A binder for this SKP1-like protein faces a mixed chemical problem. The site is largely helical, with greasy side chains lying among charged ones, so a partner has to cover the hydrophobic surface without stranding polar groups away from water.

Target sequence: MSSTRMIELKSSDGEIFEVEEAVALESETIKHMLEADCADTFFPLPNVTSKILAKVIEYCKRHVEAVAAKPAEGVLVAADKMTDEELKAFDADFVKVDQGTLFDLILAANYLNIKSLLDLTCQTVADMIKGKTPEEIRKTFNIKDDSTPEEEEEVRRENAWAFE

The starting design is an 85-residue minibinder that meets the site mainly through two helices.

Starting sequence: MKLLEHLSDDDRKRLEEKMILLQKIARRQHRKNMSELDEIMRERFKNLTEEEREELREIRKEMEKDFPEVLKYLMKKLVESFEDQ

Here is the predicted structure of the unmutated complex.
């Protein structure tokens, strides 16, 4: 006999989301907390709003469903092929959000250590910047155009690995 | 092979300028998120137990510790985008 254990996640604005353990385990952070204290199934996330947490849960549910849809051993079906295409389409649509939401998802994915979500969202930001001039980037993100020499030097030091 | 070792001076300057801009964007979002957490703490702090207050302080510390890692990951993705050209 098996049963589905439920995990409670509390957003910064106080909303509680109840998710199946399999969904919560997409987060390595939550996985490690459960391994340390398996009786504590309540996780406050004061750095994640309910809007962002709902989206994170949506992502994790869809990806868990994609794995669960795989047949048991010995079953070869086109359903695995269709699930992969559906998941790719889901991911592409998932990141069609405003830039503020995109950055909030990056931070949530990093905090919760959901590597596939972090990869997806960071790649999306890189793609947005790739094809733009610095002036276009400043306009798109409303950035002031006044870097000091000290700021430029700091960026060079922090990112020297890219140029050496 | 490290593609960046072979960038022209112009491409290197272009990448560097975009890295400065991405850093500004990411730092602004981080400050916004920290400000939102601080506002939540101010609104709820009197009604929290001391254990809950300490938990929020530790989460705040975690967010500050994690931000440099997020920034480096973003920079890595931007650098990789130059390799795809």

Every structure and binding effect described here is computed, and none has been measured. Each mutant alters the binder and is compared with the current lead, the best design up to that point.

Problem: The binder's Glu5 sits in a loop with no lasting hold on the target, while Lys72 in helix 2 grazes target Trp161. What does E5L+K72Y do?

Solution: Predicted affinity holds level, and the starting design stays the lead. Tyr72 rests against Trp161 and Leu5 finds no partner. The added aromatic contact brings no evident benefit.

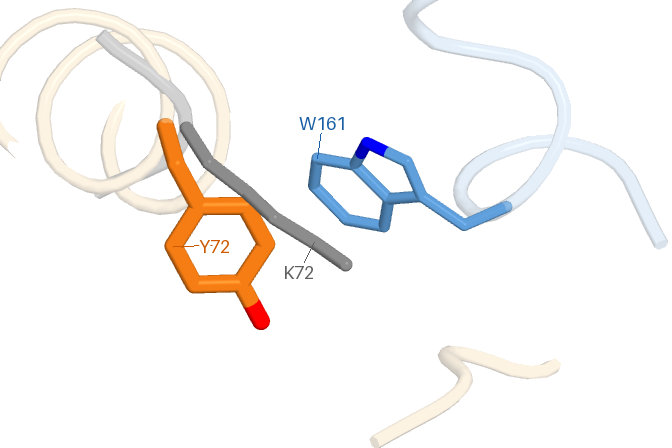
K72Y beside target Trp161, with the old side chain in gray, the new one in orange and the target in blue. Dashes in these pictures mark polar contacts in a single prediction; the text goes by what most predictions agree on, which may be fewer bonds.

Problem: Binder Leu22 lies against target Phe103, Arg44 near the like-charged Lys10, Leu56 against Pro46, and Phe67 just within reach of Leu107. How does L22Y+R44M+L56F+F67M fare?

Solution: The mutant is far less likely to bind, by the model, and is dropped. It cannot be placed reliably on the target, so its contacts are unknown. Tyrosine might crowd the hydrophobic surface around position 22, but any of the changes could be responsible.

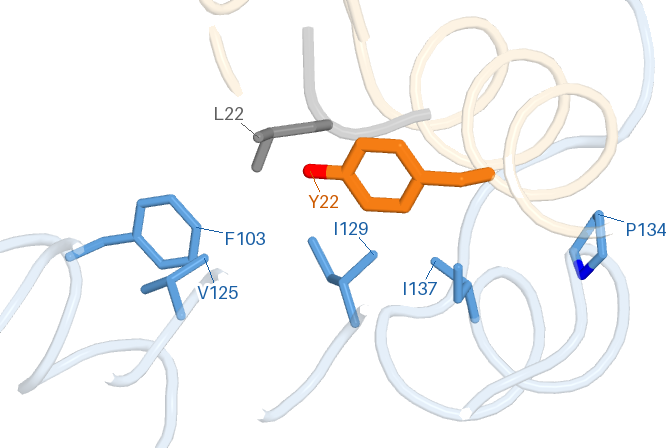
L22Y laid onto the earlier design's pose, with target Phe103, Val125, Ile129, Pro134 and Ile137.

Problem: Does reversing the charge of binder Lys72, which skims target Trp161, matter in K72E?

Solution: The model sees little difference, and the lead stands. Glu72 skims the same ring, suggesting that charge counts for little here.

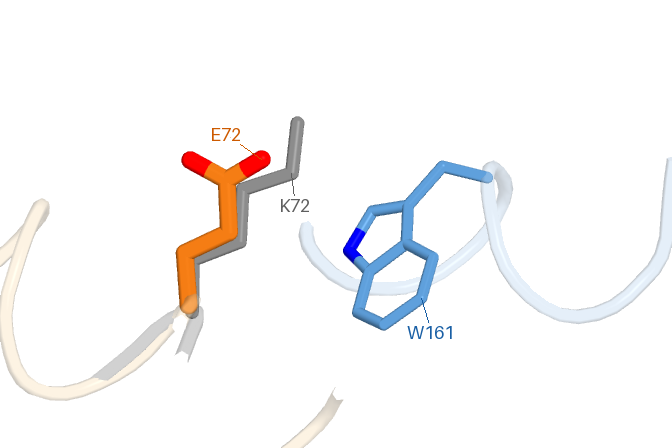
K72E beside target Trp161.

Problem: Arg44 in the binder's helix 1 puts a positive charge near target Lys10. What comes of R44S?

Solution: Predicted affinity is essentially unchanged, so Arg44 stays. Serine removes the like-charge pairing and makes no lasting contact itself. The repulsion was probably mild.

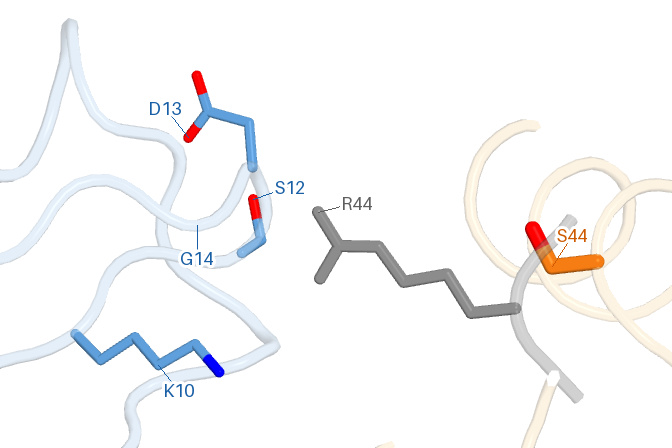
R44S near target Lys10, Ser12, Asp13 and Gly14.

Problem: Arg14, also in the binder's helix 1, has no regular partner on the target. What happens with R14E?

Solution: Predicted affinity rises, and this mutant becomes the current lead. Glu14 has no regular partner either. Elsewhere, binder Met75 meets target Asn159 and Arg44 leaves target Lys10, but both shifts also accompanied R44S without benefit. The contacts do not explain the gain.

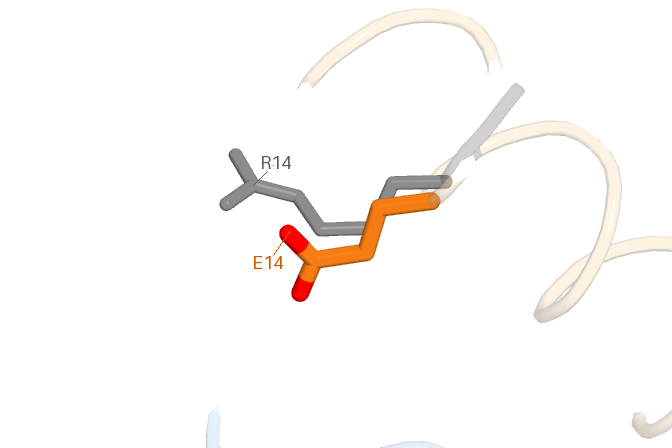
R14E, with no target residue close enough to be drawn.

Problem: Binder Ile25 nestles among target Phe103, Phe141 and Ile143, and Arg28 hydrogen-bonds to the backbone of Phe141 and Asn142. In helix 2, Asp66 brushes target Asn110 and Tyr111, and Lys72 now leans on Trp161. What about I25L+R28H+D66T+K72R?

Solution: This one is less likely to bind, by the model, and is set aside. Leu25 loses target Ile143, His28 and Arg72 lose their partners, and Thr66 only brushes Asn110. A looser hold on the target's Phe141 to Ile143 stretch may contribute, though no change is isolated.

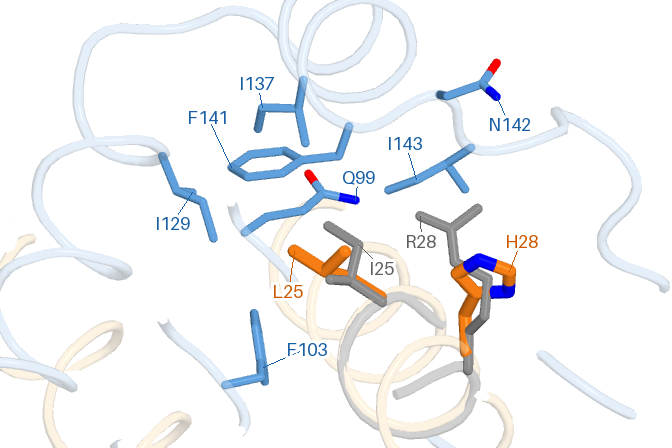
I25L and R28H with target Phe103, Phe141, Asn142 and Ile143.

Problem: Val70 in the binder's helix 2 touches target Ile106 and Asn110. What is the effect of V70A?

Solution: Predicted affinity hardly moves, and the lead keeps valine. Ala70 still reaches Asn110 but not Ile106, so that hydrophobic contact seems dispensable.

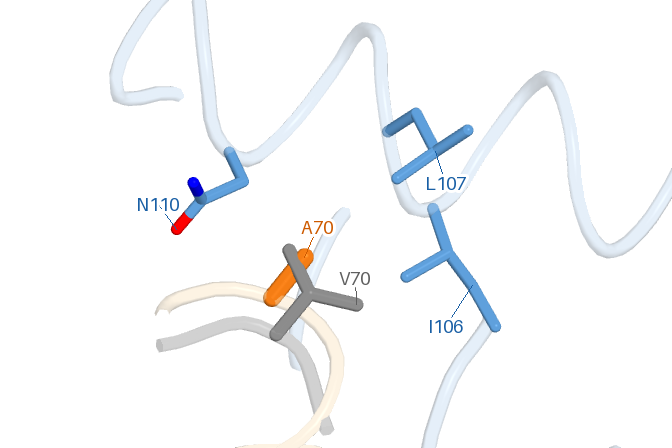
V70A with target Ile106, Leu107 and Asn110.

Problem: Binder Glu16 lies along target Phe163, and Arg28 bonds to the backbone of Phe141 and Asn142. How does E16Y+R28F compare?

Solution: It is about as likely to bind, by the model, and is not kept. Tyr16 retains Phe163 and hydrogen-bonds to the backbone of target Glu152, while Phe28 has no lasting contact. Either Arg28's bonds matter little or gains elsewhere offset their loss.

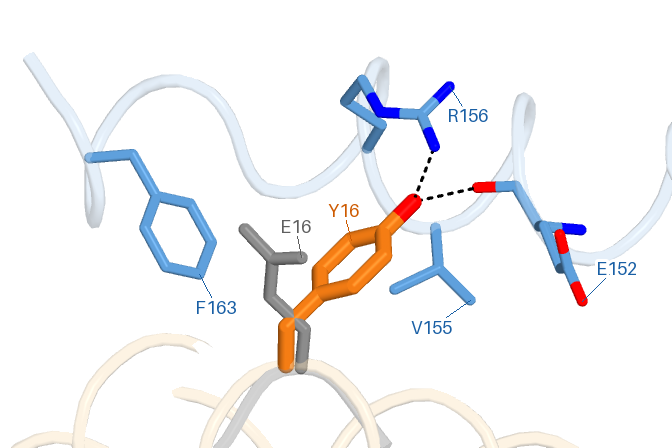
E16Y with target Glu152, Val155, Arg156 and Phe163.

Problem: Leu3, in the binder's opening loop, grazes target Ala162, and Lys77 in helix 2 rests on Cys122. What follows from L3F+K77Y?

Solution: There is no clear shift in predicted affinity, so the lead is unchanged. Phe3 goes unpartnered, while Tyr77 spreads across target Asp119, Cys122 and Gln123 and hydrogen-bonds to Asp119. A wider footprint need not improve the prediction.

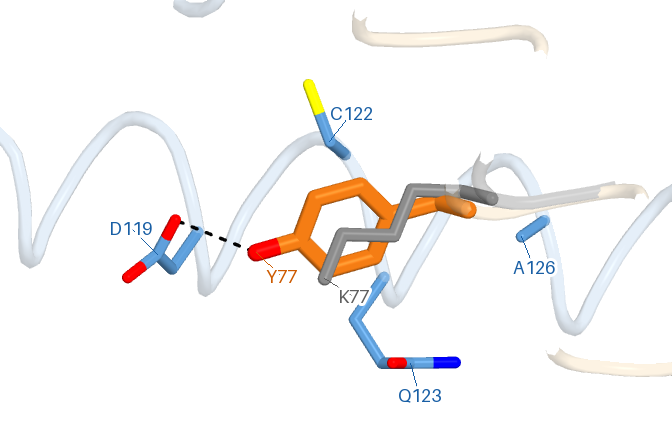
K77Y with target Asp119, Cys122, Gln123 and Ala126.

Problem: Binder Glu17 touches target Pro134 and forms a salt bridge with Arg138. Binder Gln29 lies on target Phe103 and hydrogen-bonds to Asp104. Where does E17Q+Q29R land?

Solution: It lands level with the current lead in predicted affinity and does not replace it. Gln17 keeps Pro134 but loses its salt bridge, while Arg29 gains one with Asp104 and touches Gly100 and Phe103. The pair cannot reveal what either change is worth alone.

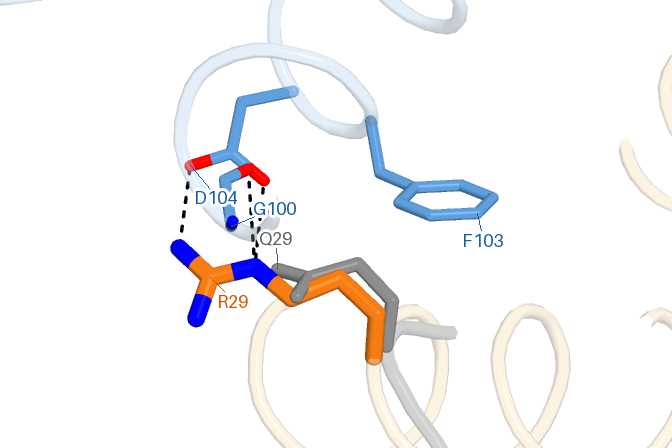
Q29R with target Gly100, Phe103 and Asp104.

Problem: Binder Glu16 meets target Phe163, Gln29 meets Phe103 and Asp104, Leu74 sits against Cys122 and Val125, and Lys76 against Trp161. What does E16N+Q29M+L74F+K76R bring?

Solution: Predicted affinity falls sharply, and the mutant is discarded. Asn16 and Phe74 keep the old partners, Arg76 nearly loses Trp161, and Met29 trades Phe103 and Asp104 for target Leu107. The lost hydrogen bond and the extra bulk at 74 are both plausible causes.

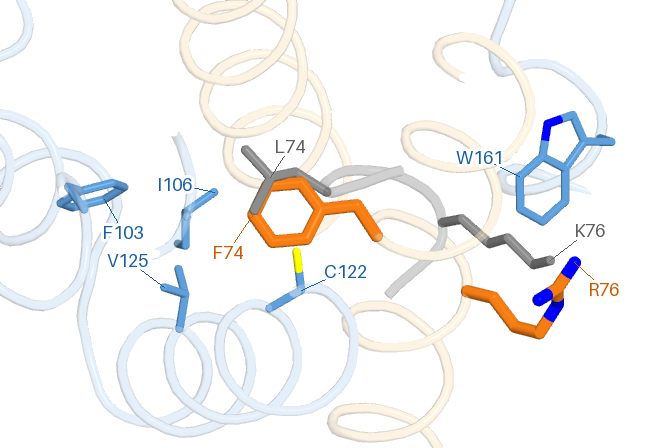
L74F and K76R with target Phe103, Ile106, Cys122, Val125 and Trp161.

Problem: Lys18 in the binder's helix 1 runs past target Ile129, Pro134 and Ile137 and hydrogen-bonds to the backbone of Ile129, Lys130 and Lys132. How does K18I do?

Solution: By the model it is less likely to bind, so lysine stays. Ile18 keeps Pro134 and Ile137 but loses Ile129 and the hydrogen bonds. Lysine probably suits this spot because its carbon chain covers greasy surface while its amine reaches the carbonyls at the end of a target helix.

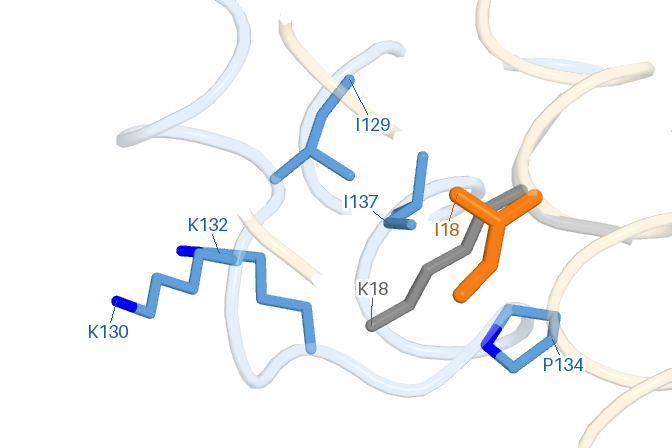
K18I with target Ile129, Lys130, Lys132, Pro134 and Ile137.

Problem: Binder Gln29 engages target Phe103 and Asp104, and Leu74 covers Cys122 and Val125. What is the result of Q29L+L74F?

Solution: Predicted affinity drops steeply, and the lead stands. Leu29 keeps Phe103 without the bond to Asp104, and Phe74 extends its contacts to target Phe103 and Ile106. The ring may wedge the partners apart, since binder Lys18 also loses some backbone bonds. Both L74F mutants also put a nonpolar residue at 29, however, so the effects cannot be separated.

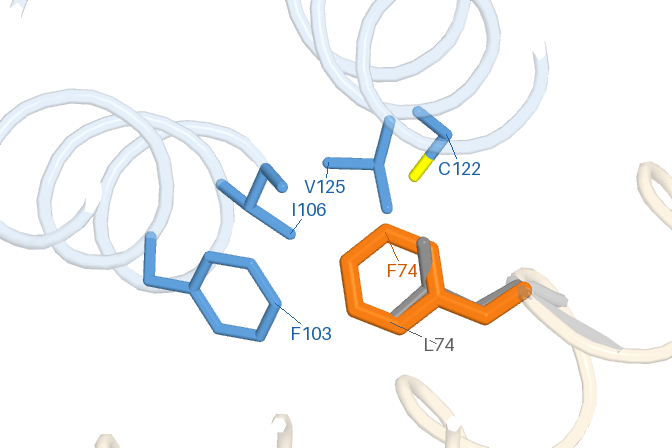
L74F with target Phe103, Ile106, Cys122 and Val125.

Problem: In the current lead, Leu37 and Ile40, late in helix 1, have no persistent contact with the target. What does L37Y+I40Y do?

Solution: The mutant is more likely to bind, by the model, and takes over as the lead. Tyr37 lies against target Pro46 and Asn47, and Tyr40 against Ser12 and Pro46. The longer side chains probably reach these loops more reliably, and aromatic rings stack well on proline. The credit belongs to the pair.

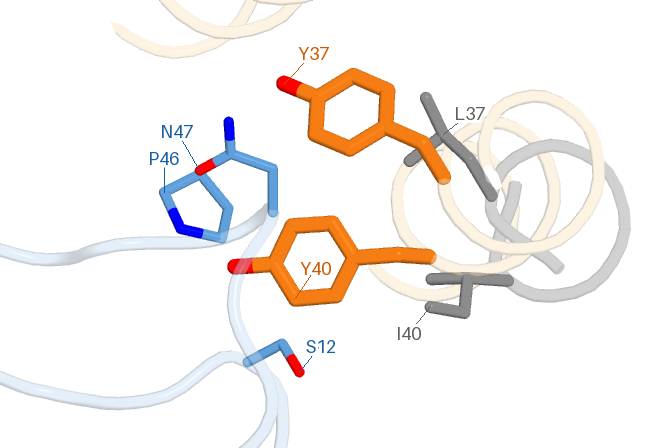
L37Y and I40Y with target Ser12, Pro46 and Asn47.

Problem: Binder Leu21 sits among target Pro134, Ile137, Arg138 and Ile143, and Ile25 among Phe103, Phe141 and Ile143. Binder Ala26 grazes Phe103, while Leu78 touches target Ala126 and Ile129. What happens with L21Y+I25K+A26M+L78I?

Solution: A large fall in predicted affinity rules it out. Tyr21 hydrogen-bonds to Arg138 but loses Ile137 and Ile143, and Lys25 swaps its packing against Phe141 for a backbone bond. Met26 meets Phe103 and target Leu107, and Ile78 keeps the old partners. Polar groups in a hydrophobic patch are a likely cost, though the changes are not tested singly.

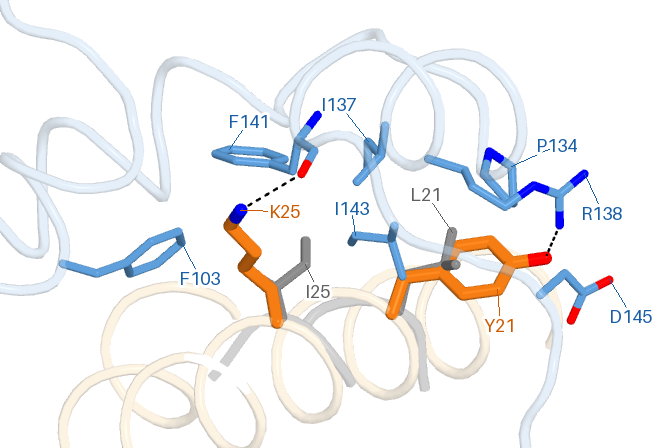
I25K and L21Y with target Phe103, Pro134, Ile137, Arg138, Phe141 and Ile143.

Problem: Binder Gln29 still lies on target Phe103 and bonds to Asp104. How does Q29R behave alone?

Solution: Predicted affinity falls, and glutamine is retained. Arg29 again touches Gly100 and Phe103 and forms the salt bridge with Asp104, while binder Lys24 loses backbone bonds to target Asp145 and Asp146. The same change was neutral alongside E17Q on an earlier lead, so its cost seems to depend on context.

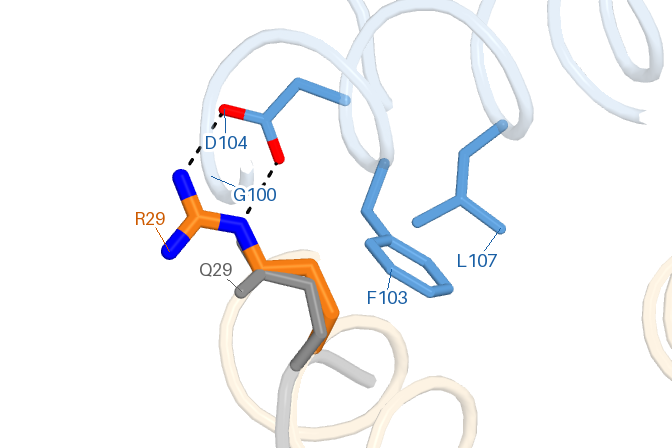
Q29R with target Gly100, Phe103, Asp104 and Leu107.

Problem: Binder Gln23 touches target Val155, Ala26 grazes Phe103, Asn33 rests on Leu107, and Asp66 brushes Asn110. What comes of Q23R+A26V+N33R+D66N?

Solution: Up goes the predicted affinity, making this the current lead. Arg23 forms salt bridges with target Glu154 and Glu158, and Asn66 meets Leu107 and hydrogen-bonds to Asn110. Val26 and Arg33 keep much the same contacts as their predecessors. Positive charge beside an acidic helix and better polar pairing at Asn110 may both help, but neither is isolated.

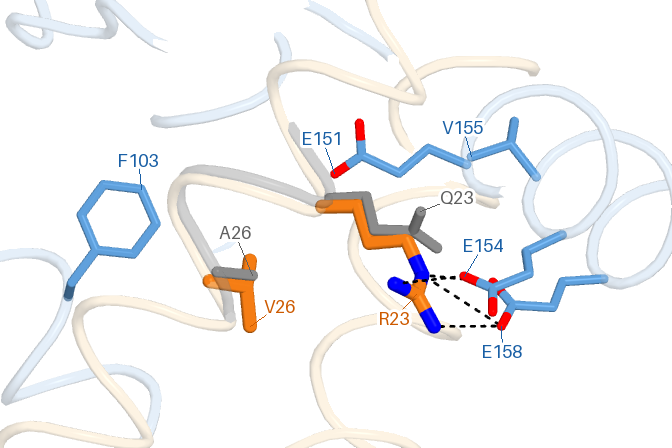
Q23R and A26V with target Phe103, Glu151, Glu154, Val155 and Glu158.

The best design overall carries R14E+Q23R+A26V+N33R+L37Y+I40Y+D66N. By the model it is far more likely to bind than the starting design, and its interface is predicted with confidence.

Final sequence: MKLLEHLSDDDRKELEEKMILLRKIVRRQHRKRMSEYDEYMRERFKNLTEEEREELREIRKEMEKNFPEVLKYLMKKLVESFEDQ

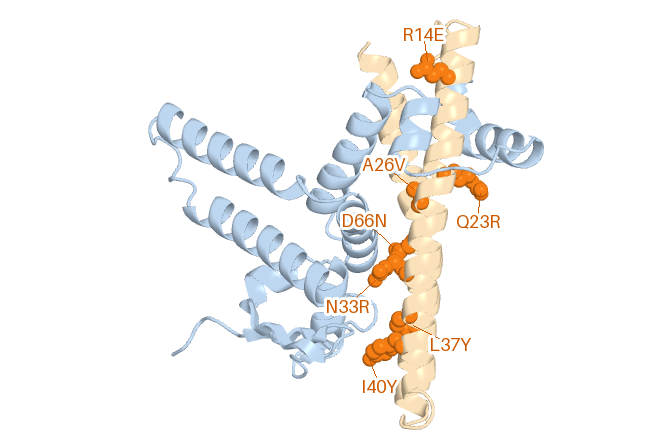
The final complex, with the target in pale blue, the binder in pale orange and side chains that differ from the start as orange spheres.

The predictions favor an aliphatic core on this target: binder Leu21 and Ile25 against target Ile137, Phe141 and Ile143, Leu22 and Leu78 against Ile129, and Leu74 over Cys122 and Val125. Around it, they favor Lys18 for the target's backbone carbonyls and glutamine at 29 beside Phe103 and Asp104. Gains come with glutamate at binder position 14, the tyrosine pair at 37 and 40 around target Pro46, and a set that includes Arg23 facing target Glu154 and Glu158 and Asn66 facing Asn110.

Binder positions 44, 70 and 72 look tolerant. The predictions argue against replacing Lys18 with isoleucine and, less certainly because those changes came in groups, against aromatic bulk at 21, 22 or 74, charge at 25, or a nonpolar side chain at 29.